# An HU-Family DNA-Binding Protein and Its Minibinder, Mutation by Mutation

The surface this binder covers is greasy in the middle and charged at the edges. It belongs to an HU-family DNA-binding protein from bacteria, one of a family of small proteins that bind and bend DNA. Alanines, a leucine and valines line its helices, a short run of strand lies alongside, and lysines and glutamates surround them.

The binder is a minibinder of 88 residues, built from helices. Every structure and every binding outcome described here was computed by a model, and none was measured in an experiment.

Target sequence: MQKTDLIKQVAKAAEMSQADAAKAVNALIEVVTEALKNGEKVTITGFGTFEVRESAARTGTNPRTKEKITIAARKRPTFSPGSQLRDAVSGKSE

Starting binder sequence: SYMDAAREVARGDIREGVRLFMRENRRRGYSGDEINDYAVEFIFYAIVFLKHRRNKRKQRDLMDEFVAALNKGASPEELHAILDKYAQ

On the target, the helical part of the site includes A24, A27, L28 and V31, with K23 and E30 nearby. The strand part is V42, T43 and I44, and the loops contribute M16, E40, K41 and T45, among others.

The binder's helix 3 did most of the work at the start. Its I43 packed on A24, A27, L28 and V31, V40 and F44 packed on I44, and L50 packed on M16 and D20. Around that core, binder N36 and D33 hydrogen-bonded to the E40–K41 loop, binder R15 formed a salt bridge with target E30, and binder R53 bonded to the backbone of E15.

Each step below changed one binder residue in the incumbent, the best design so far.

## Step 1: G32A

The G32A variant's engagement with the target was predicted to intensify, and it became the incumbent. Residue 32 is on the binder's helix 3, near the target's E40. The original glycine, with no side chain, made only marginal contact there, while A32 packed against E40. The likely reason is simple: a methyl group gave the helix something to touch E40 with.

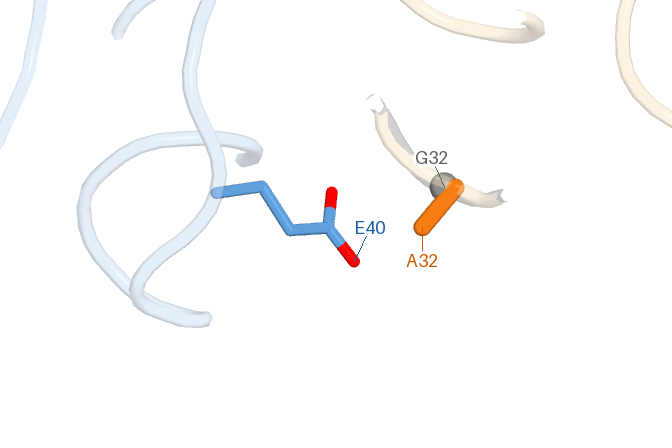
Close-up of G32A, with the old side chain in gray, the new one in orange and target residue E40 in blue. Throughout, dashed lines are the polar contacts of just the one model drawn; a bond that most other predictions lack is treated as absent in the text.

## Step 2: I35T

As far as binding the target goes, I35T was predicted to be about neutral, so the incumbent stayed as it was, with A32 in place. Residue 35 is also on helix 3, but neither the isoleucine nor the threonine had a lasting contact with the target. Swapping a greasy side chain for a smaller, more polar one therefore changed nothing visible at the interface, which fits the flat result.

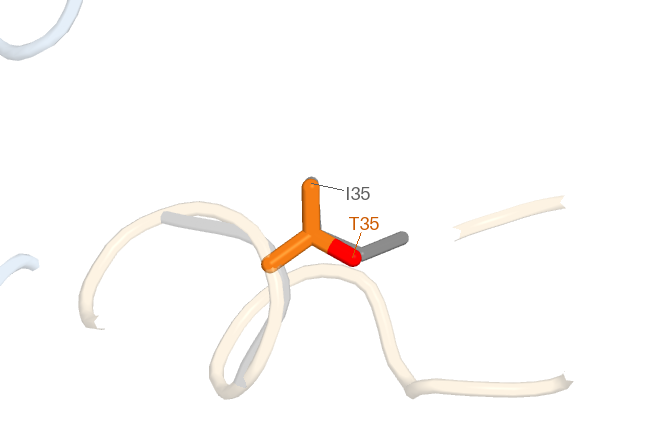
Close-up of I35T, where no target residue is close enough to be drawn.

## Step 3: K51E

Binding of the binder after K51E was predicted to be far worse than that of the incumbent, and the mutation was dropped. K51 sits toward the end of helix 3, where its long side chain lay against the target's A14. The model could not place E51 reliably, so its new contacts cannot be read. One plausible reason for the loss is charge: A14 is followed in the target by the acidic E15, a poor neighbor for a second negative side chain.

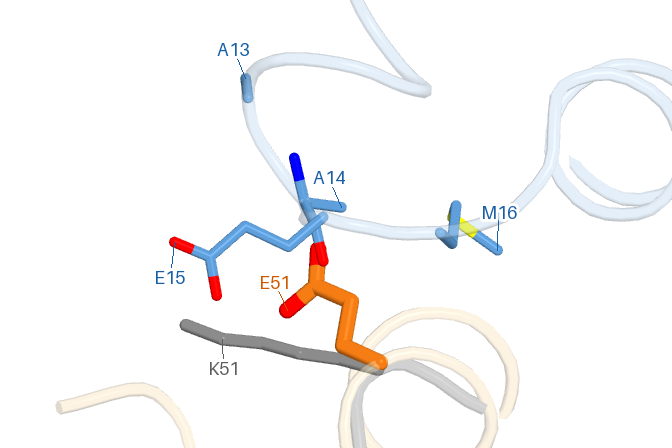
Close-up of K51E, laid onto the earlier design's pose, with target residues A13, A14, E15 and M16.

## Step 4: M63R

Status of M63R: predicted affinity improved over the incumbent, and the mutation was carried forward alongside G32A. Residue 63 is on helix 4, away from the interface. Neither the methionine nor the arginine reached the target in a stable way, and no other contact was seen to change. The contacts do not explain this gain. It shows only that a position outside the interface can matter to the prediction.

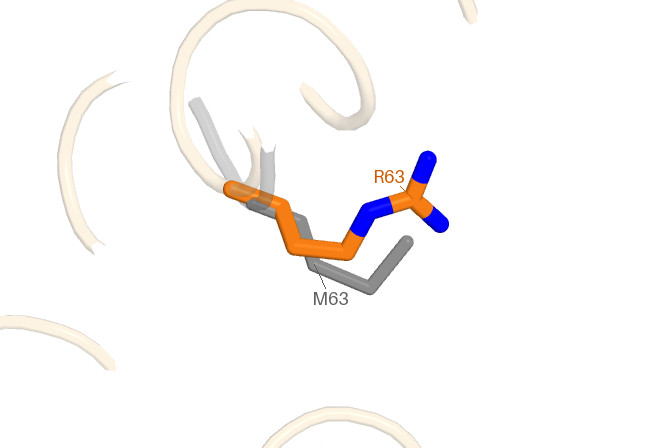
Close-up of M63R, where no target residue is close enough to be drawn.

## Step 5: R53H

The R53H variant's engagement with the target was predicted to fade badly, and the incumbent kept its arginine. R53 lies in the loop after helix 3, and its side chain hydrogen-bonded to the backbone of the target's E15. With histidine, no dependable placement emerged, so that bond could not be confirmed. Histidine is shorter than arginine and usually carries less positive charge, so it was probably less able to reach and hold this spot.

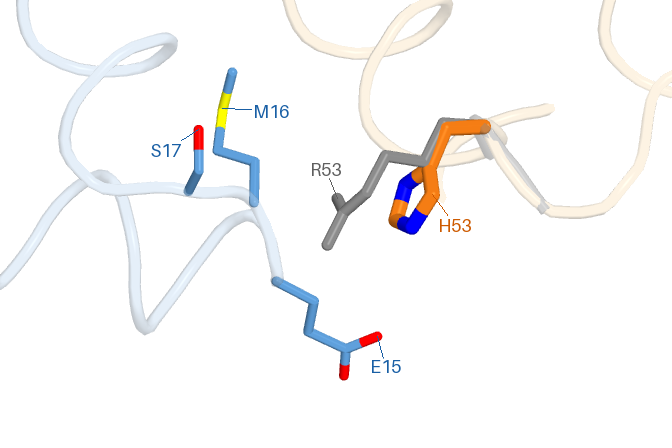
Close-up of R53H, with target residues E15, M16 and S17.

## Step 6: A39E

As far as binding the target goes, A39E was predicted to be severely detrimental, and it was not kept. A39 sits in the middle of helix 3, its small side chain resting on the target's V31. The modelled position of E39 was too uncertain to say what it touched. A glutamate is much larger than an alanine and also charged, and neither property seems suited to a tight contact with a valine.

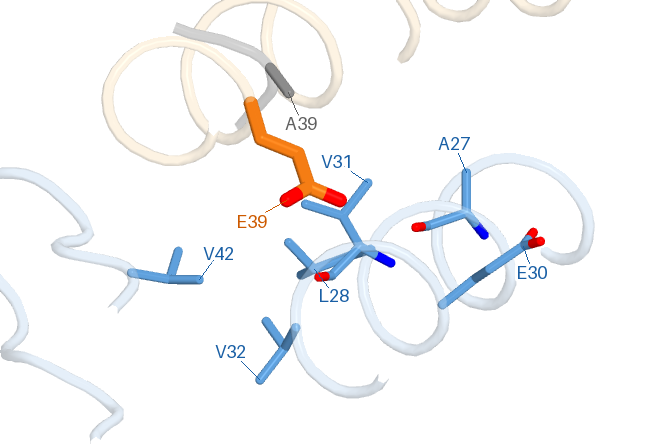
Close-up of A39E, laid onto the earlier design's pose, with target residues A27, L28, E30, V31, V32 and V42.

## Step 7: E41K

Binding of the binder after E41K was predicted to be far worse than that of the incumbent, which went on unchanged. E41 is on helix 3, and it only grazed the target's T45. K41 lost even that light contact. Two neighboring contacts disappeared as well: binder N36 no longer packed on V42, and binder H80 no longer packed on T45. Reversing the charge here may have disturbed the surroundings, since the damage reached beyond the residue itself.

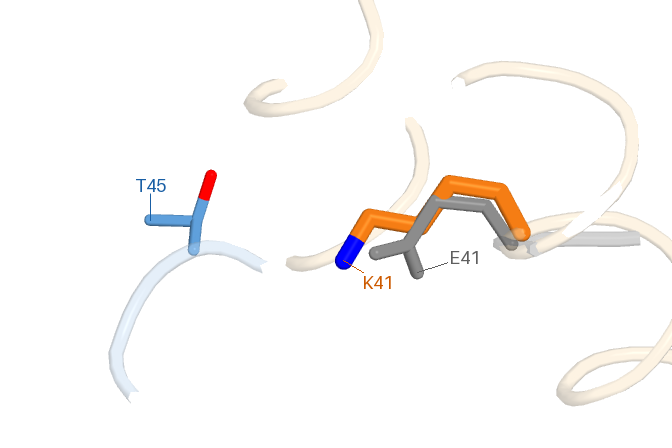
Close-up of E41K, with target residue T45.

## Step 8: A32G

Status of A32G: predicted affinity greatly diminished versus the incumbent, so the alanine stayed. This mutation took residue 32 back to the glycine of the starting design, now with R63 present. The packing on the target's E40 shrank to a marginal touch, the reverse of what happened in the first step. The two results agree in direction, and both suggest that a side chain at this position is worth having. Glycine also tends to loosen helices, which may have added to the loss.

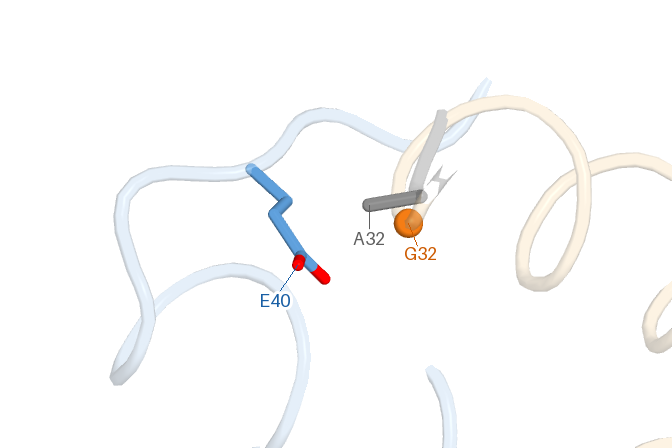
Close-up of A32G, with target residue E40.

## Step 9: V18R

The V18R variant's engagement with the target was predicted to fade sharply, and the mutation went no further. V18 is on the binder's helix 2, where it lightly touched the target's A27 and V31. The model gave no trustworthy position for R18. A long, positively charged side chain was probably a poor fit beside two small, greasy residues, even though the valine's own contact had been slight.

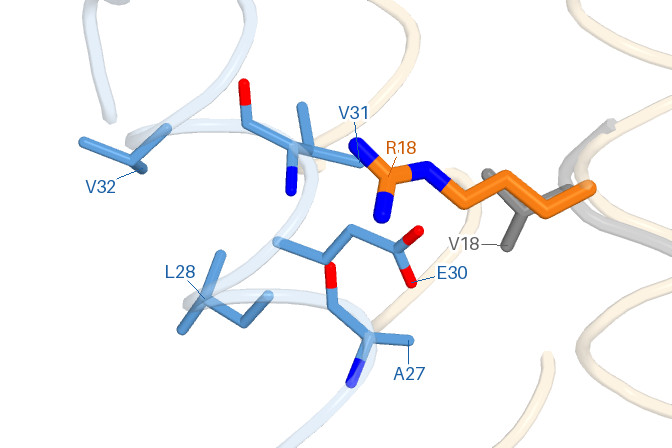
Close-up of V18R, laid onto the earlier design's pose, with target residues A27, L28, E30, V31 and V32.

## Step 10: D37H

As far as binding the target goes, D37H was predicted to be strongly beneficial, and it joined G32A and M63R in the incumbent. Residue 37 is on helix 3, facing the target's strand. The aspartate had packed on T43 and hydrogen-bonded to its backbone. The histidine kept the packing on T43, but its hydrogen bond went to T45 instead. Elsewhere, binder A39 eased off V31, leaving only a light touch. A likely reason for the gain is that histidine offers a larger, aromatic surface while remaining able to hydrogen-bond.

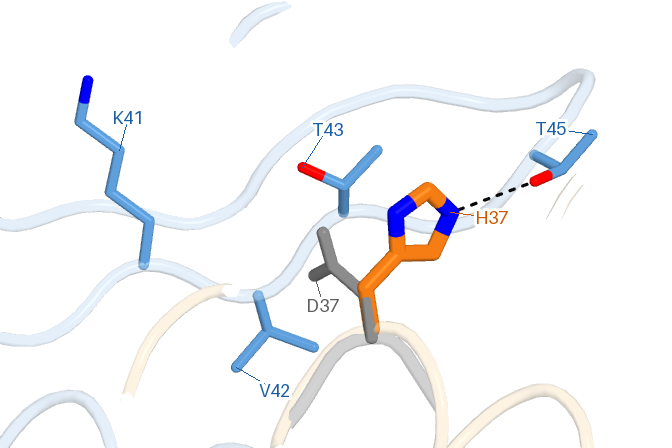
Close-up of D37H, with target residues K41, V42, T43 and T45.

## Step 11: A39V

Binding of the binder after A39V was predicted to be far worse than that of the incumbent, and the alanine remained. In the incumbent, A39 now only brushed the target's V31. V39 packed on it properly, yet the cost appeared elsewhere: binder V40 lost its packing on L28, and binder K51 lost its packing on E15. The likeliest reading is that the larger side chain crowded the interface. That would also fit the failure of the still larger glutamate at this position.

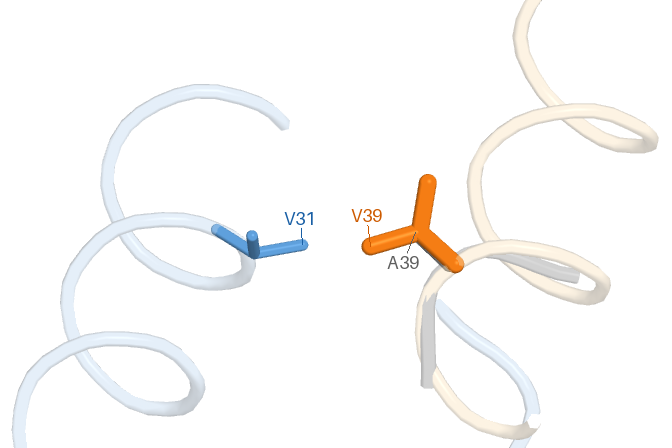
Close-up of A39V, with target residue V31.

## Step 12: N36Q

Status of N36Q: predicted affinity far below the incumbent's, so the asparagine was retained. N36 was one of the busiest residues on helix 3. It hydrogen-bonded to the target's E40 and to the backbone of K41, and it packed on V42. For Q36 the model offered no placement firm enough to show whether any of this survived. Glutamine has the same polar group on a longer side chain, so the length of the asparagine was probably what suited this spot.

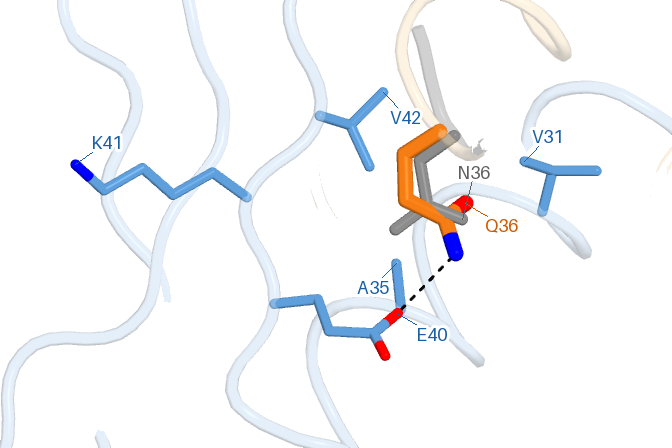
Close-up of N36Q, with target residues V31, A35, E40, K41 and V42.

## Step 13: D33N

The D33N variant's engagement with the target was predicted to remain about steady, and the incumbent was left alone. D33 sits one helical turn before H37. Its side chain hydrogen-bonded to the backbone of the target's K41 and packed against that residue. N33 did both as well. Asparagine is nearly the same size as aspartate but uncharged, so the negative charge seems to have added little here.

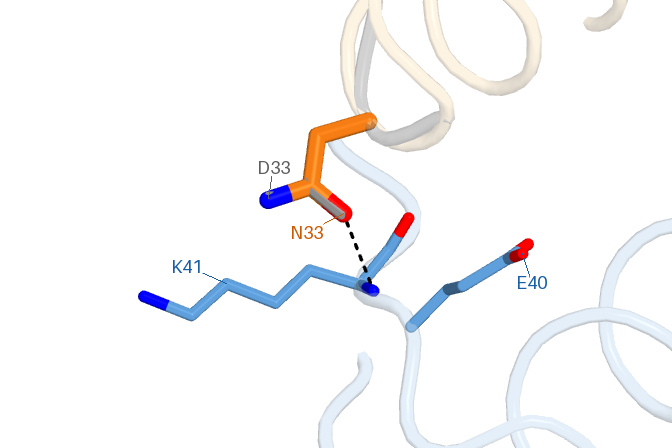
Close-up of D33N, with target residues E40 and K41.

## Step 14: L50Y

As far as binding the target goes, L50Y was predicted to be highly detrimental, and the leucine stayed. L50 is near the end of helix 3, packed on the target's M16 and D20. Y50 could not be positioned with any confidence, so its contacts are unknown. Tyrosine is bulkier than leucine and carries a polar hydroxyl, and the space beside M16 probably had no room for it.

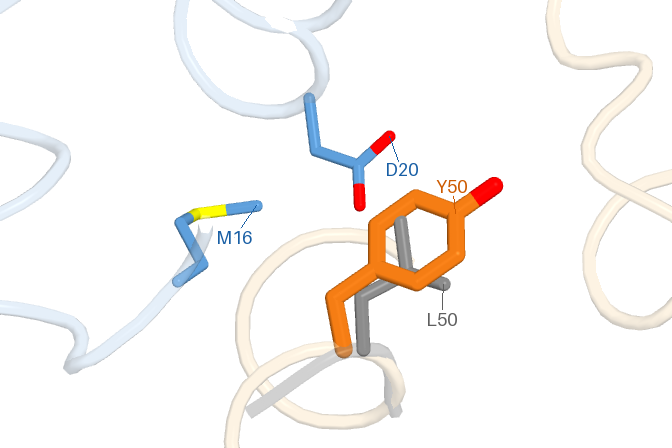
Close-up of L50Y, laid onto the earlier design's pose, with target residues M16 and D20.

## Step 15: A32R

Binding of the binder after A32R was predicted to be about on par with that of the incumbent, so A32 was kept. On paper the arginine did more than the alanine: it packed on the target's E40 and also formed a salt bridge with it. Meanwhile, binder K51 lost its packing on E15. The new charge pairing may have been offset by that loss, or it may simply have been worth little at this position.

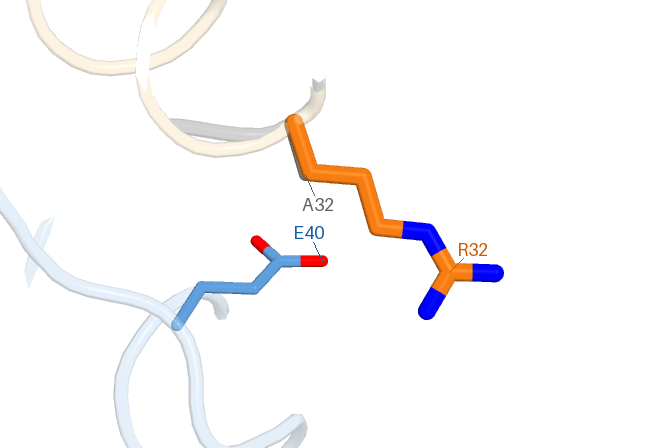
Close-up of A32R, with target residue E40.

## Step 16: H37L

Status of H37L: predicted affinity diminished versus the incumbent, and the histidine stayed. L37 still packed on the target's T43, but it could not make the hydrogen bond to T45. Binder E41 lost its own hydrogen bond to T45 too. Binder R53 gained a salt bridge with D20, which evidently did not make up the difference. The likely lesson is that packing alone was not enough here, and that a polar group facing the threonines mattered.

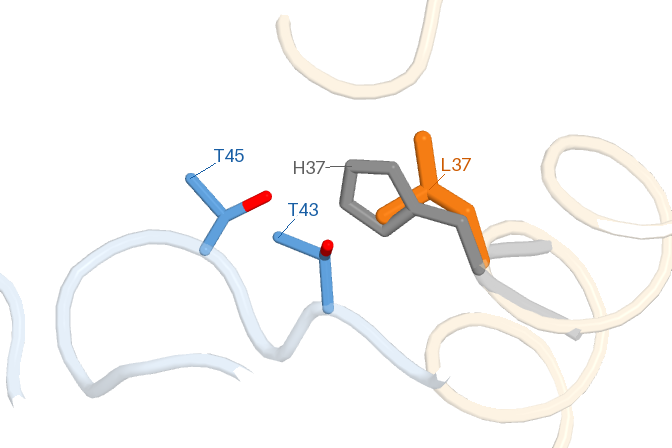
Close-up of H37L, with target residues T43 and T45.

## Step 17: G12A

The G12A variant's engagement with the target was predicted to hold about steady, and the incumbent did not change. G12 is in the loop before helix 2, where its backbone, not a side chain, hydrogen-bonded to the target's K23. A12 kept that bond. The added methyl group neither helped nor hurt noticeably, as might be expected when the backbone does the work.

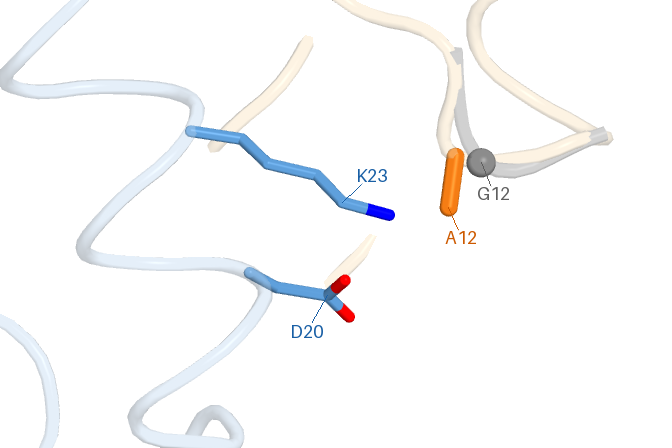
Close-up of G12A, with target residues D20 and K23.

## The final design

The best design carried three mutations, G32A, M63R and D37H, and its predicted binding was far better than that of the starting design. The interface was modelled with confidence.

Final binder sequence: SYMDAAREVARGDIREGVRLFMRENRRRGYSADEINHYAVEFIFYAIVFLKHRRNKRKQRDLRDEFVAALNKGASPEELHAILDKYAQ

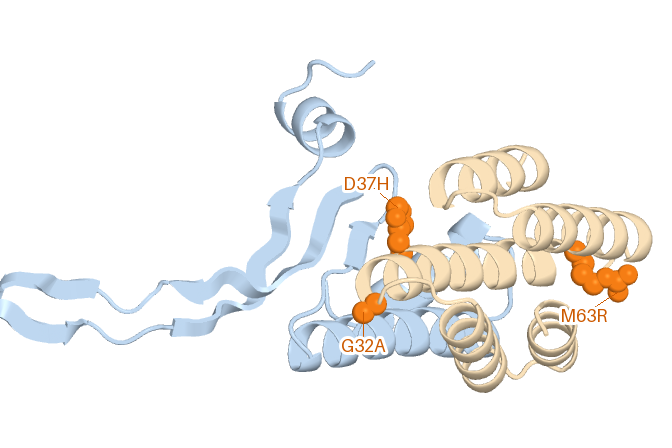
The whole final complex, with the target in pale blue, the binder in pale orange and the side chains that differ from the start as orange spheres.

## What this target wants from a binder

The predictions favor a helix whose greasy face covers the target's A24, A27, L28 and I44. In the final design, V40, I43, F44 and I47 did this, though none of the four was mutated, so their importance is inferred from contacts alone. L50 was tested once, and leucine was favored over tyrosine beside M16 and D20. At residue 39, near V31, the predictions favor a small alanine over both valine and glutamate.

Next to the E40–K41 loop, they favor short polar side chains. Asparagine did better than glutamine at residue 36, while aspartate and asparagine were about equal at residue 33. At residue 32, alanine beat glycine in both comparisons, and arginine added nothing clear despite its salt bridge. Facing T43 and T45, histidine at residue 37 was favored over both aspartate and leucine, which points to a side chain that can pack and hydrogen-bond at once.

At the far end of the site, the predictions favor keeping the positive side chains K51 and R53 near A14 and E15. They also favor keeping E41 near T45 and a greasy V18 near A27 and V31. Each of these rests on a single substitution. The gain from M63R, away from the interface, remains unexplained and is not a rule to copy.

What to avoid, on this evidence, is bulk where the fit is close, charge set against the greasy center, and reversed charge at the edges. A new contact is not a gain in itself: V39, R32 and the salt bridge that appeared with L37 all added one without improving the predicted binding.